Q: An arginine on a helix, next to an aspartate-rich loop, marks this site on a DUF7768 domain-containing protein.

The target sequence is: MHISKFNAEGYPDPTAAEALENIIREEIAKGRKPCVFICSPYAGDIKRNTINAKRYLKFAVNESAIPFAPHLLYPQVLDDSDPVQRRLGLFFGMVWLCKCDELWVFGSNISPGMAAEIDKAKRRHIPIRYFTENCDEVERI

The starting nanobody is: QLQLVESGGGLVQAGGSMRLSCAASRNINGGSAGWHRQAPGKQRELVAKISVDDTTYADSVKGRFTISRDNTKNTVYLQMNSLKVEDTAVYYCAALDSEKNESYWGQGTQVTVSS

Here is the predicted structure of the unmutated complex.
Amino acid sequence: MHISKFNAEGYPDPTAAEALENIIREEIAKGRKPCVFICSPYAGDIKRNTINAKRYLKFAVNESAIPFAPHLLYPQVLDDSDPVQRRLGLFFGMVWLCKCDELWVFGSNISPGMAAEIDKAKRRHIPIRYFTENCDEVERI
Amino acid sequence: QLQLVESGGGLVQAGGSMRLSCAASRNINGGSAGWHRQAPGKQRELVAKISVDDTTYADSVKGRFTISRDNTKNTVYLQMNSLKVEDTAVYYCAALDSEKNESYWGQGTQVTVSS
């Protein structure tokens, strides 16, 4: 990969370009990180569920994965109380799930939305890993 | 399935006040809920939304309308003050059903503001 050696004004900036090239080289040497879909509750107690989902994202980053949590993103730009916009956001989440390498399921209480994501992952043969709310990996039925 | 029943609509003179209620058949506390309205010949528009730590209002109703909820009654309210003829519409409750992971409309209640 090649990084421009010019700053925002078009002048050469070799120090910044060299630093960026070093960061990229280190990431390439680590190998490809898995893209993981964060499966956790949203509907219901949205405040608690959002706090927990952020913890799960941070955990996945610390495990050297590339996590994505559509249920944190789409409610920020779509009105989830509006039935049409809710279905659109859920559809977007399913599209993104199919592009992830793994599904990571958090917590023991599987909501209907989580069940749908798990079923989709099984049909698409996307590997599933299960974790407690404390981010301890467990085996699943 | 979540059922939402609106009440409190009717006829009111301009400058008056009215309170709408939306009773839910299941617990909707902690979730997203809102009020929308549709005037004749116009598209349905958001009036007010209540979520976790946030409320949102359409510019046309800011300072006049207040959305709230009663956690003990599974009910969402819209207090409408200083009503204008332009507020005449069918008002719909909407809410996220956590058991179905989908959102639903109520049947609507007519609000008519006369001059």

How do they meet?

A: Every structure and binding outcome here is computed rather than measured, and numbering is sequential along each chain. The binder's CDR3 surrounds that arginine, target R86, with L96, N101 and S103. CDR1 and CDR2 meet target I46, while binder K49 forms salt bridges with target D79 and D80. Each mutant is built on the template, the best design so far.

Q: Take D to Q at position 53, A to Q at position 94 and S to Y at position 98. Is that an improvement or a regression?

A: A large predicted regression. In CDR3, S98 rests against target A43 and A94 grazes target S81, while D53 in CDR2 brushes target K47. The mutant has no reliable placement, perhaps because the larger CDR3 side chains crowd the interface.

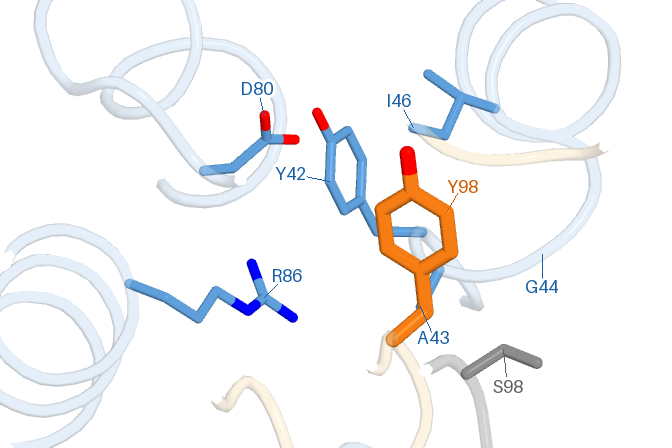
S to Y at position 98 is overlaid on the template's pose, with the old side chain gray, the new one orange and target residues, including Y42, A43 and R86, blue. Throughout, dashed lines are the polar contacts of just the one model drawn; the text goes by what most predictions agree on, which may be fewer bonds.

Q: Does a mutant with G to F at position 30, V to A at position 52 and N to E at position 101 outperform the template?

A: Yes, it is predicted to, and it becomes the template. F30 loses glycine's backbone hydrogen bond with target I46, while A52 still lies against target I46 and K47. E101 keeps a backbone bond to target R86 and adds hydrogen bonds to target S111 and G113. Binder N29 gains one to the backbone of target G44. This comparison alone cannot apportion the credit.

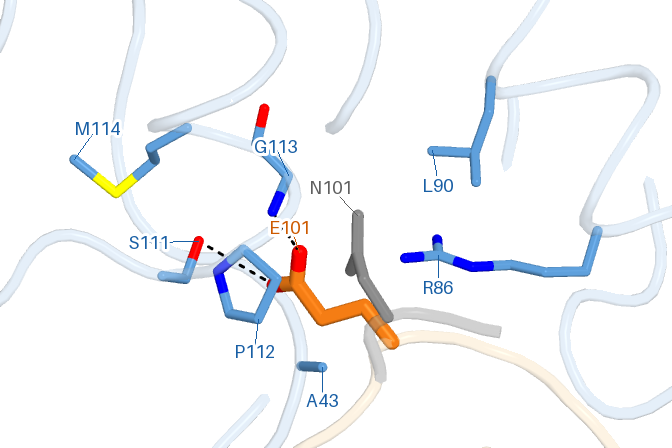
N to E at position 101 is shown with target R86, S111 and G113.

Q: Would N to E at position 29 and G to L at position 34 make the binder better?

A: Probably not; it looks far worse. These CDR1 edits replace the asparagine bonded to target G44 and put bulk where glycine skims target S81. Either could explain why no convincing complex emerges.

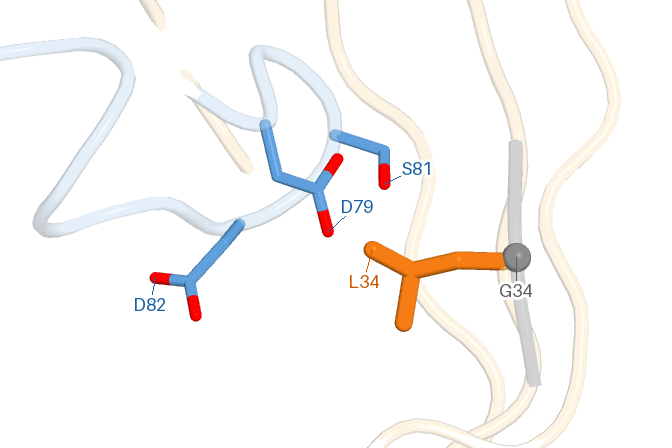
G to L at position 34 is overlaid on the template's pose near target D79, S81 and D82.

Q: Would G to P at position 31, S to T at position 32 and E to R at position 99 hurt binding?

A: Yes, they are predicted to hurt badly. P31 presses more closely on target I46, and T32 touches target D80 and S81 but loses serine's hydrogen bond to D80. Position 99 in CDR3 stays peripheral. Binder N29 and A52 also let go of target G44 and K47, respectively, so added packing seems a poor trade here.

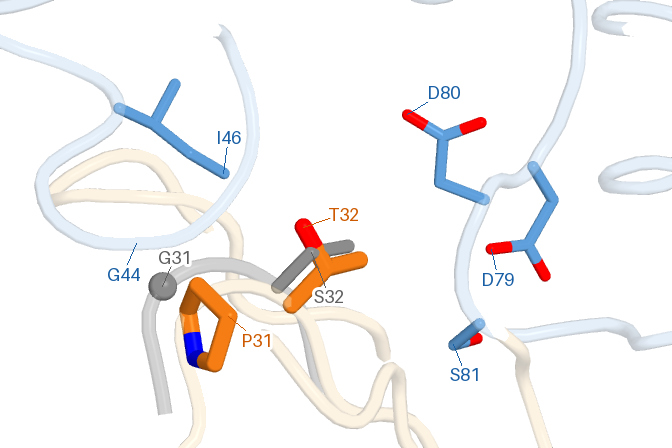
S to T at position 32 and G to P at position 31 appear with target I46, D80 and S81.

Q: Is A to G at position 33 with S to T at position 103 an improvement or a regression?

A: A severe regression in the predictions. A33 only brushes target S81, but S103 bonds to the backbone of target D80 and nestles among target S81, P83 and R86. The mutant's placement is uncertain. Threonine's methyl may not fit, or glycine may loosen CDR1.

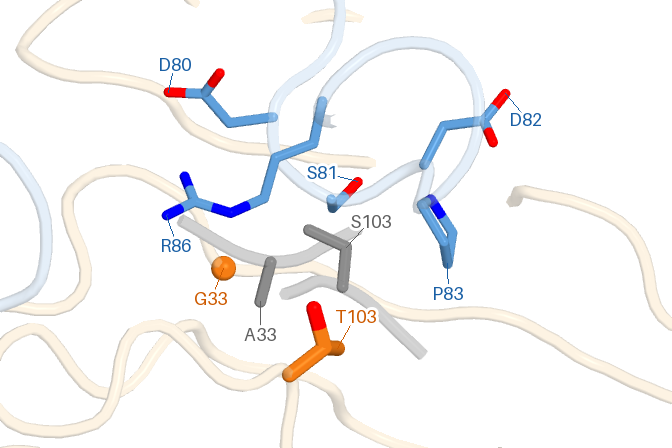
S to T at position 103 and A to G at position 33 appear with target D80, S81 and P83.

Q: Does N to G at position 29 with S to A at position 103 outperform the template?

A: No, it is predicted to underperform. A103 still fits against the target, but has no hydroxyl for the backbone of target D80, and G29 drops the bond to target G44. Either missing bond could account for the decline.

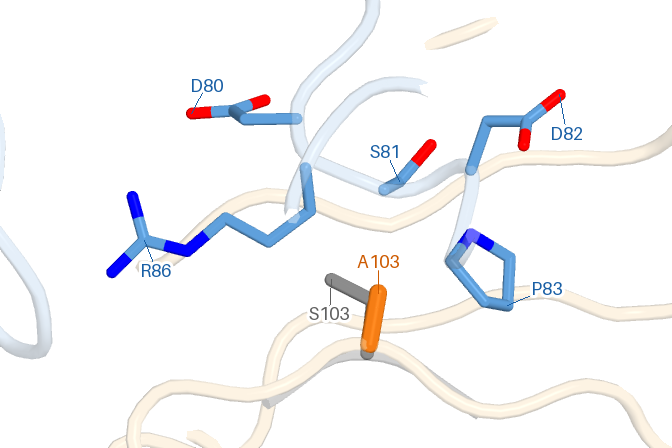
S to A at position 103 is shown among target D80, S81, P83 and R86.

Q: Would N to S at position 29, L to I at position 96 and E to N at position 99 improve the binder?

A: Probably not; it looks much worse, with no dependable binding geometry. L96 sits against target Y42, A43 and R86, and isoleucine branches closer to the backbone, which might spoil that fit. Shortening N29 could also cost its bond to target G44.

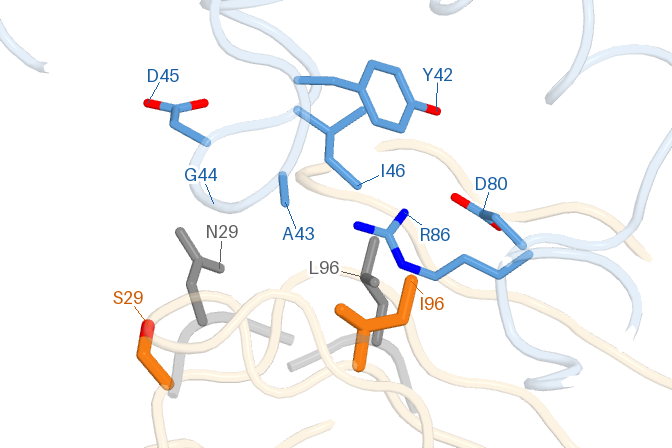
L to I at position 96 and N to S at position 29 appear with target Y42, G44 and R86.

Q: Would N to Y at position 29, G to M at position 31 and S to E at position 103 hurt how the binder sticks?

A: Yes, a heavy loss is expected. All three side chains grow, and the complex is left unresolved. Glutamate would put negative charge where serine meets the target's acidic loop, while tyrosine and methionine may crowd target G44.

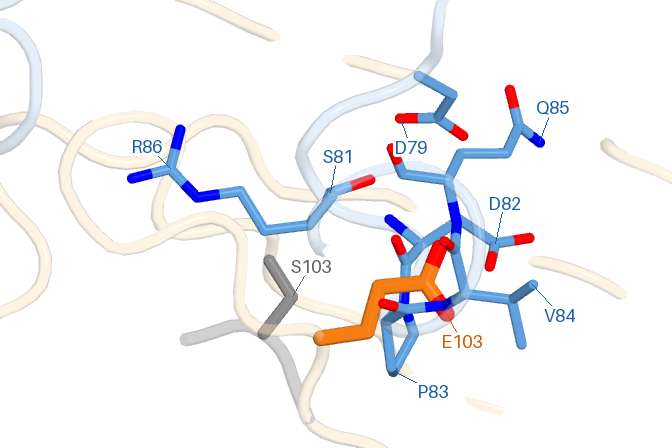
S to E at position 103 is overlaid on the template's pose beside target D79, D82 and R86.

Q: Consider G to L at position 31, S to W at position 51 and E to L at position 101. Improvement or regression?

A: A steep predicted regression, without a trustworthy pose. Leucine's side chain cannot replace E101's hydrogen bonds to target S111 and G113. Binder G31 and S51 both skim target I46 and may lack room for bulk.

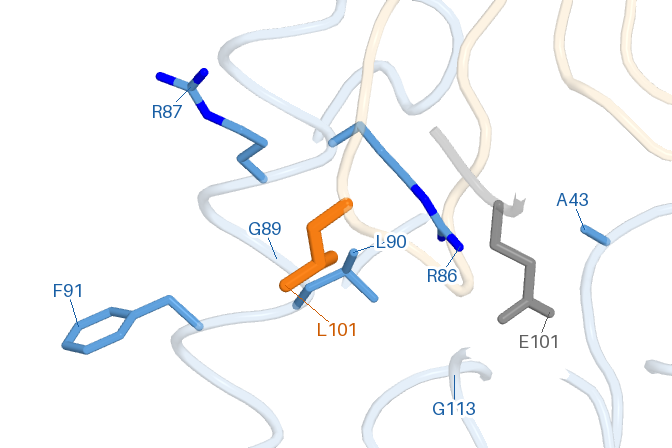
E to L at position 101 is overlaid on the template's pose near target R86, L90 and G113.

Q: Does S to R at position 32 with Y to F at position 104 beat the template?

A: No, its predicted binding is worse. R32 exchanges serine's hydrogen bond to target D80 for a salt bridge and reaches target Y42 and I46, but binder K49 loses its packing against target D79. Position 104 in CDR3 remains marginal. The contacts look richer overall and do not readily explain the decline.

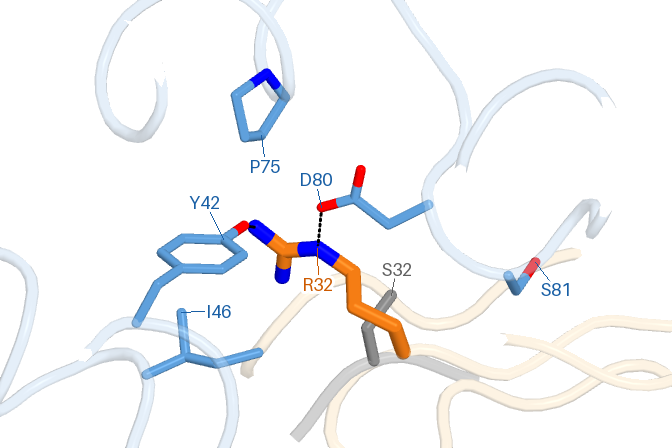
S to R at position 32 is shown with target Y42, I46 and D80.

Q: Would E to D at position 99 and S to F at position 103 make the binder better?

A: Probably not; it looks far worse. E99 hardly meets target P112, so suspicion falls on phenylalanine, which removes the hydroxyl bonded to target D80 and brings a ring into close quarters. No clear pose is available to confirm that.

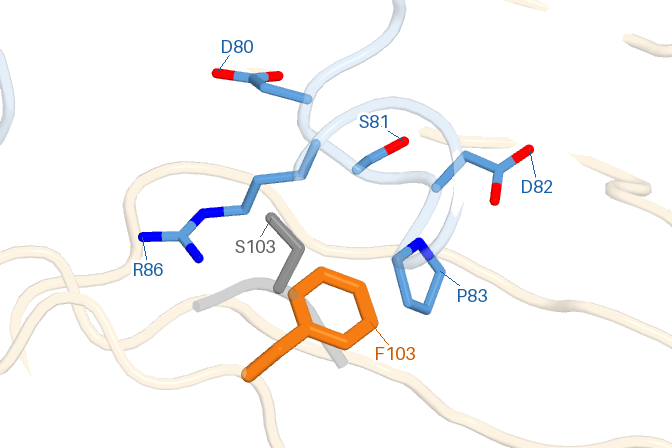
S to F at position 103 is shown with target D80, P83 and R86.

Q: Would F to G at position 30 and E to N at position 101 hurt binding?

A: No, they are predicted to help, and this mutant becomes the template. G30 regains its backbone bond with target I46, and G31 bonds to target G44 in place of N29, perhaps because glycine lets CDR1 settle closer. N101 trades the bonds to target S111 and G113 for another to R86, and binder E102 gains a salt bridge with target R87. Only V to A at position 52 now differs from the start, which isolates that edit as favorable.

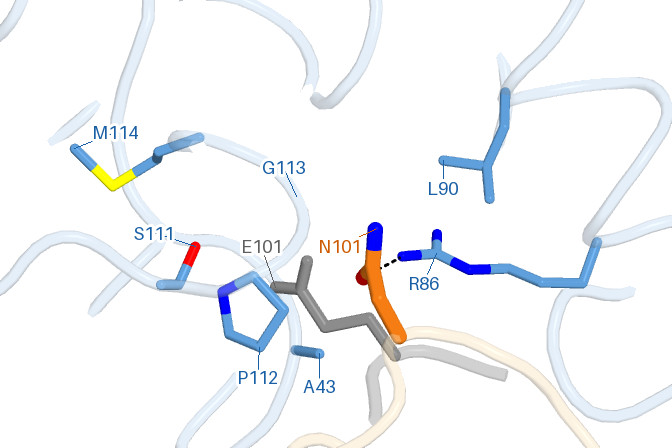
E to N at position 101 is shown with target R86, S111 and G113.

Q: Are G to S at position 34, A to V at position 52 and L to I at position 96 an improvement or a regression?

A: A large computed regression, with no settled placement. Valine undoes the favorable edit beside target I46 and K47, yet the start docks with it. That suggests additional trouble from serine near target S81 or isoleucine against target Y42, A43 and R86.

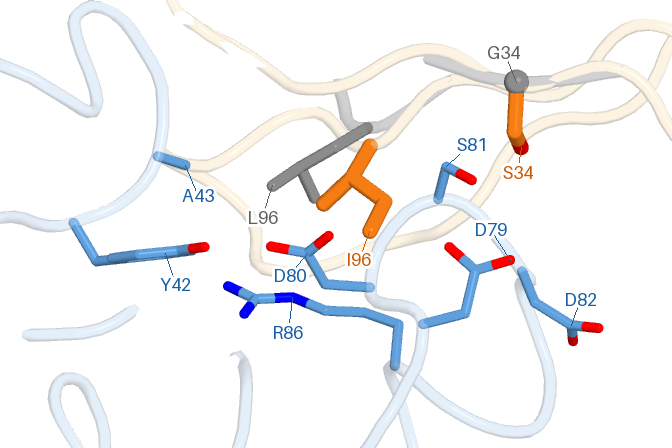
L to I at position 96 and G to S at position 34 are overlaid on the template's pose near target Y42, S81 and R86.

Q: Does K to T at position 100 with N to D at position 101 outperform the template?

A: Yes, it is predicted to, and both edits carry forward. D101 keeps the backbone bond to target R86, forms a salt bridge with it, and adds hydrogen bonds to target S111 and the G113 backbone. Aspartate seems to combine asparagine's reach with glutamate's charge. T100 merely grazes target P112, where lysine has no lasting contact, but removing that positive charge may contribute too.

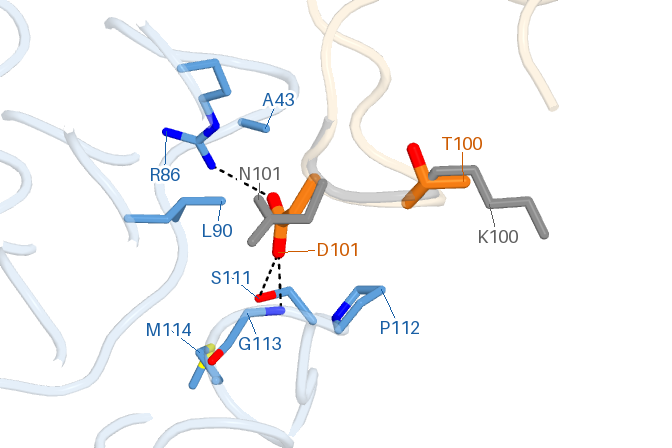
N to D at position 101 and K to T at position 100 appear with target R86, S111, P112 and G113.

Q: Would S to V at position 32, D to E at position 53 and E to L at position 99 improve things?

A: Probably not; the mutant looks far worse and cannot be placed reliably. Valine lacks the hydroxyl that bonds to target D80, and glutamate's extra length may disturb D53's salt bridge with target K47. Leucine replaces a charge at the rim, near target P112.

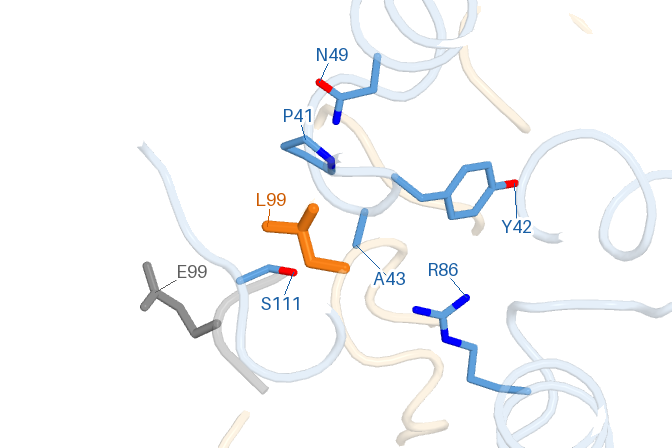
E to L at position 99 is overlaid on the template's pose with target Y42, A43 and S111.

Q: Which design ranks highest?

A: The one with V to A at position 52, K to T at position 100 and N to D at position 101. It has a confidently modelled interface and far better predicted binding than the start.

Its sequence is: QLQLVESGGGLVQAGGSMRLSCAASRNINGGSAGWHRQAPGKQRELVAKISADDTTYADSVKGRFTISRDNTKNTVYLQMNSLKVEDTAVYYCAALDSETDESYWGQGTQVTVSS

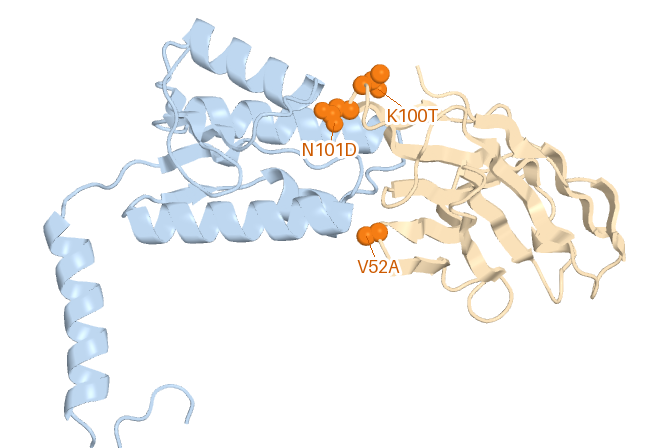
The whole complex shows the target in pale blue and the binder in pale orange, with side chains that differ from the start as orange spheres.

Q: What does this target want from a binder?

A: The predictions favor a short acidic residue at binder position 101, between target R86, S111 and G113, supported by L96 and by E102 pairing with target R87. For the target's acidic loop, they favor serines at binder positions 32 and 103 and the positive charge of K49. Around target G44, I46 and K47, they favor glycines at binder positions 30 and 31 for backbone bonds, a small alanine at 52 and aspartate at 53.

Because the edits come in groups, individual blame remains an inference. Still, the predictions disfavor mutants that enlarge binder G31 or G34, put isoleucine at 96, or replace either of those serines.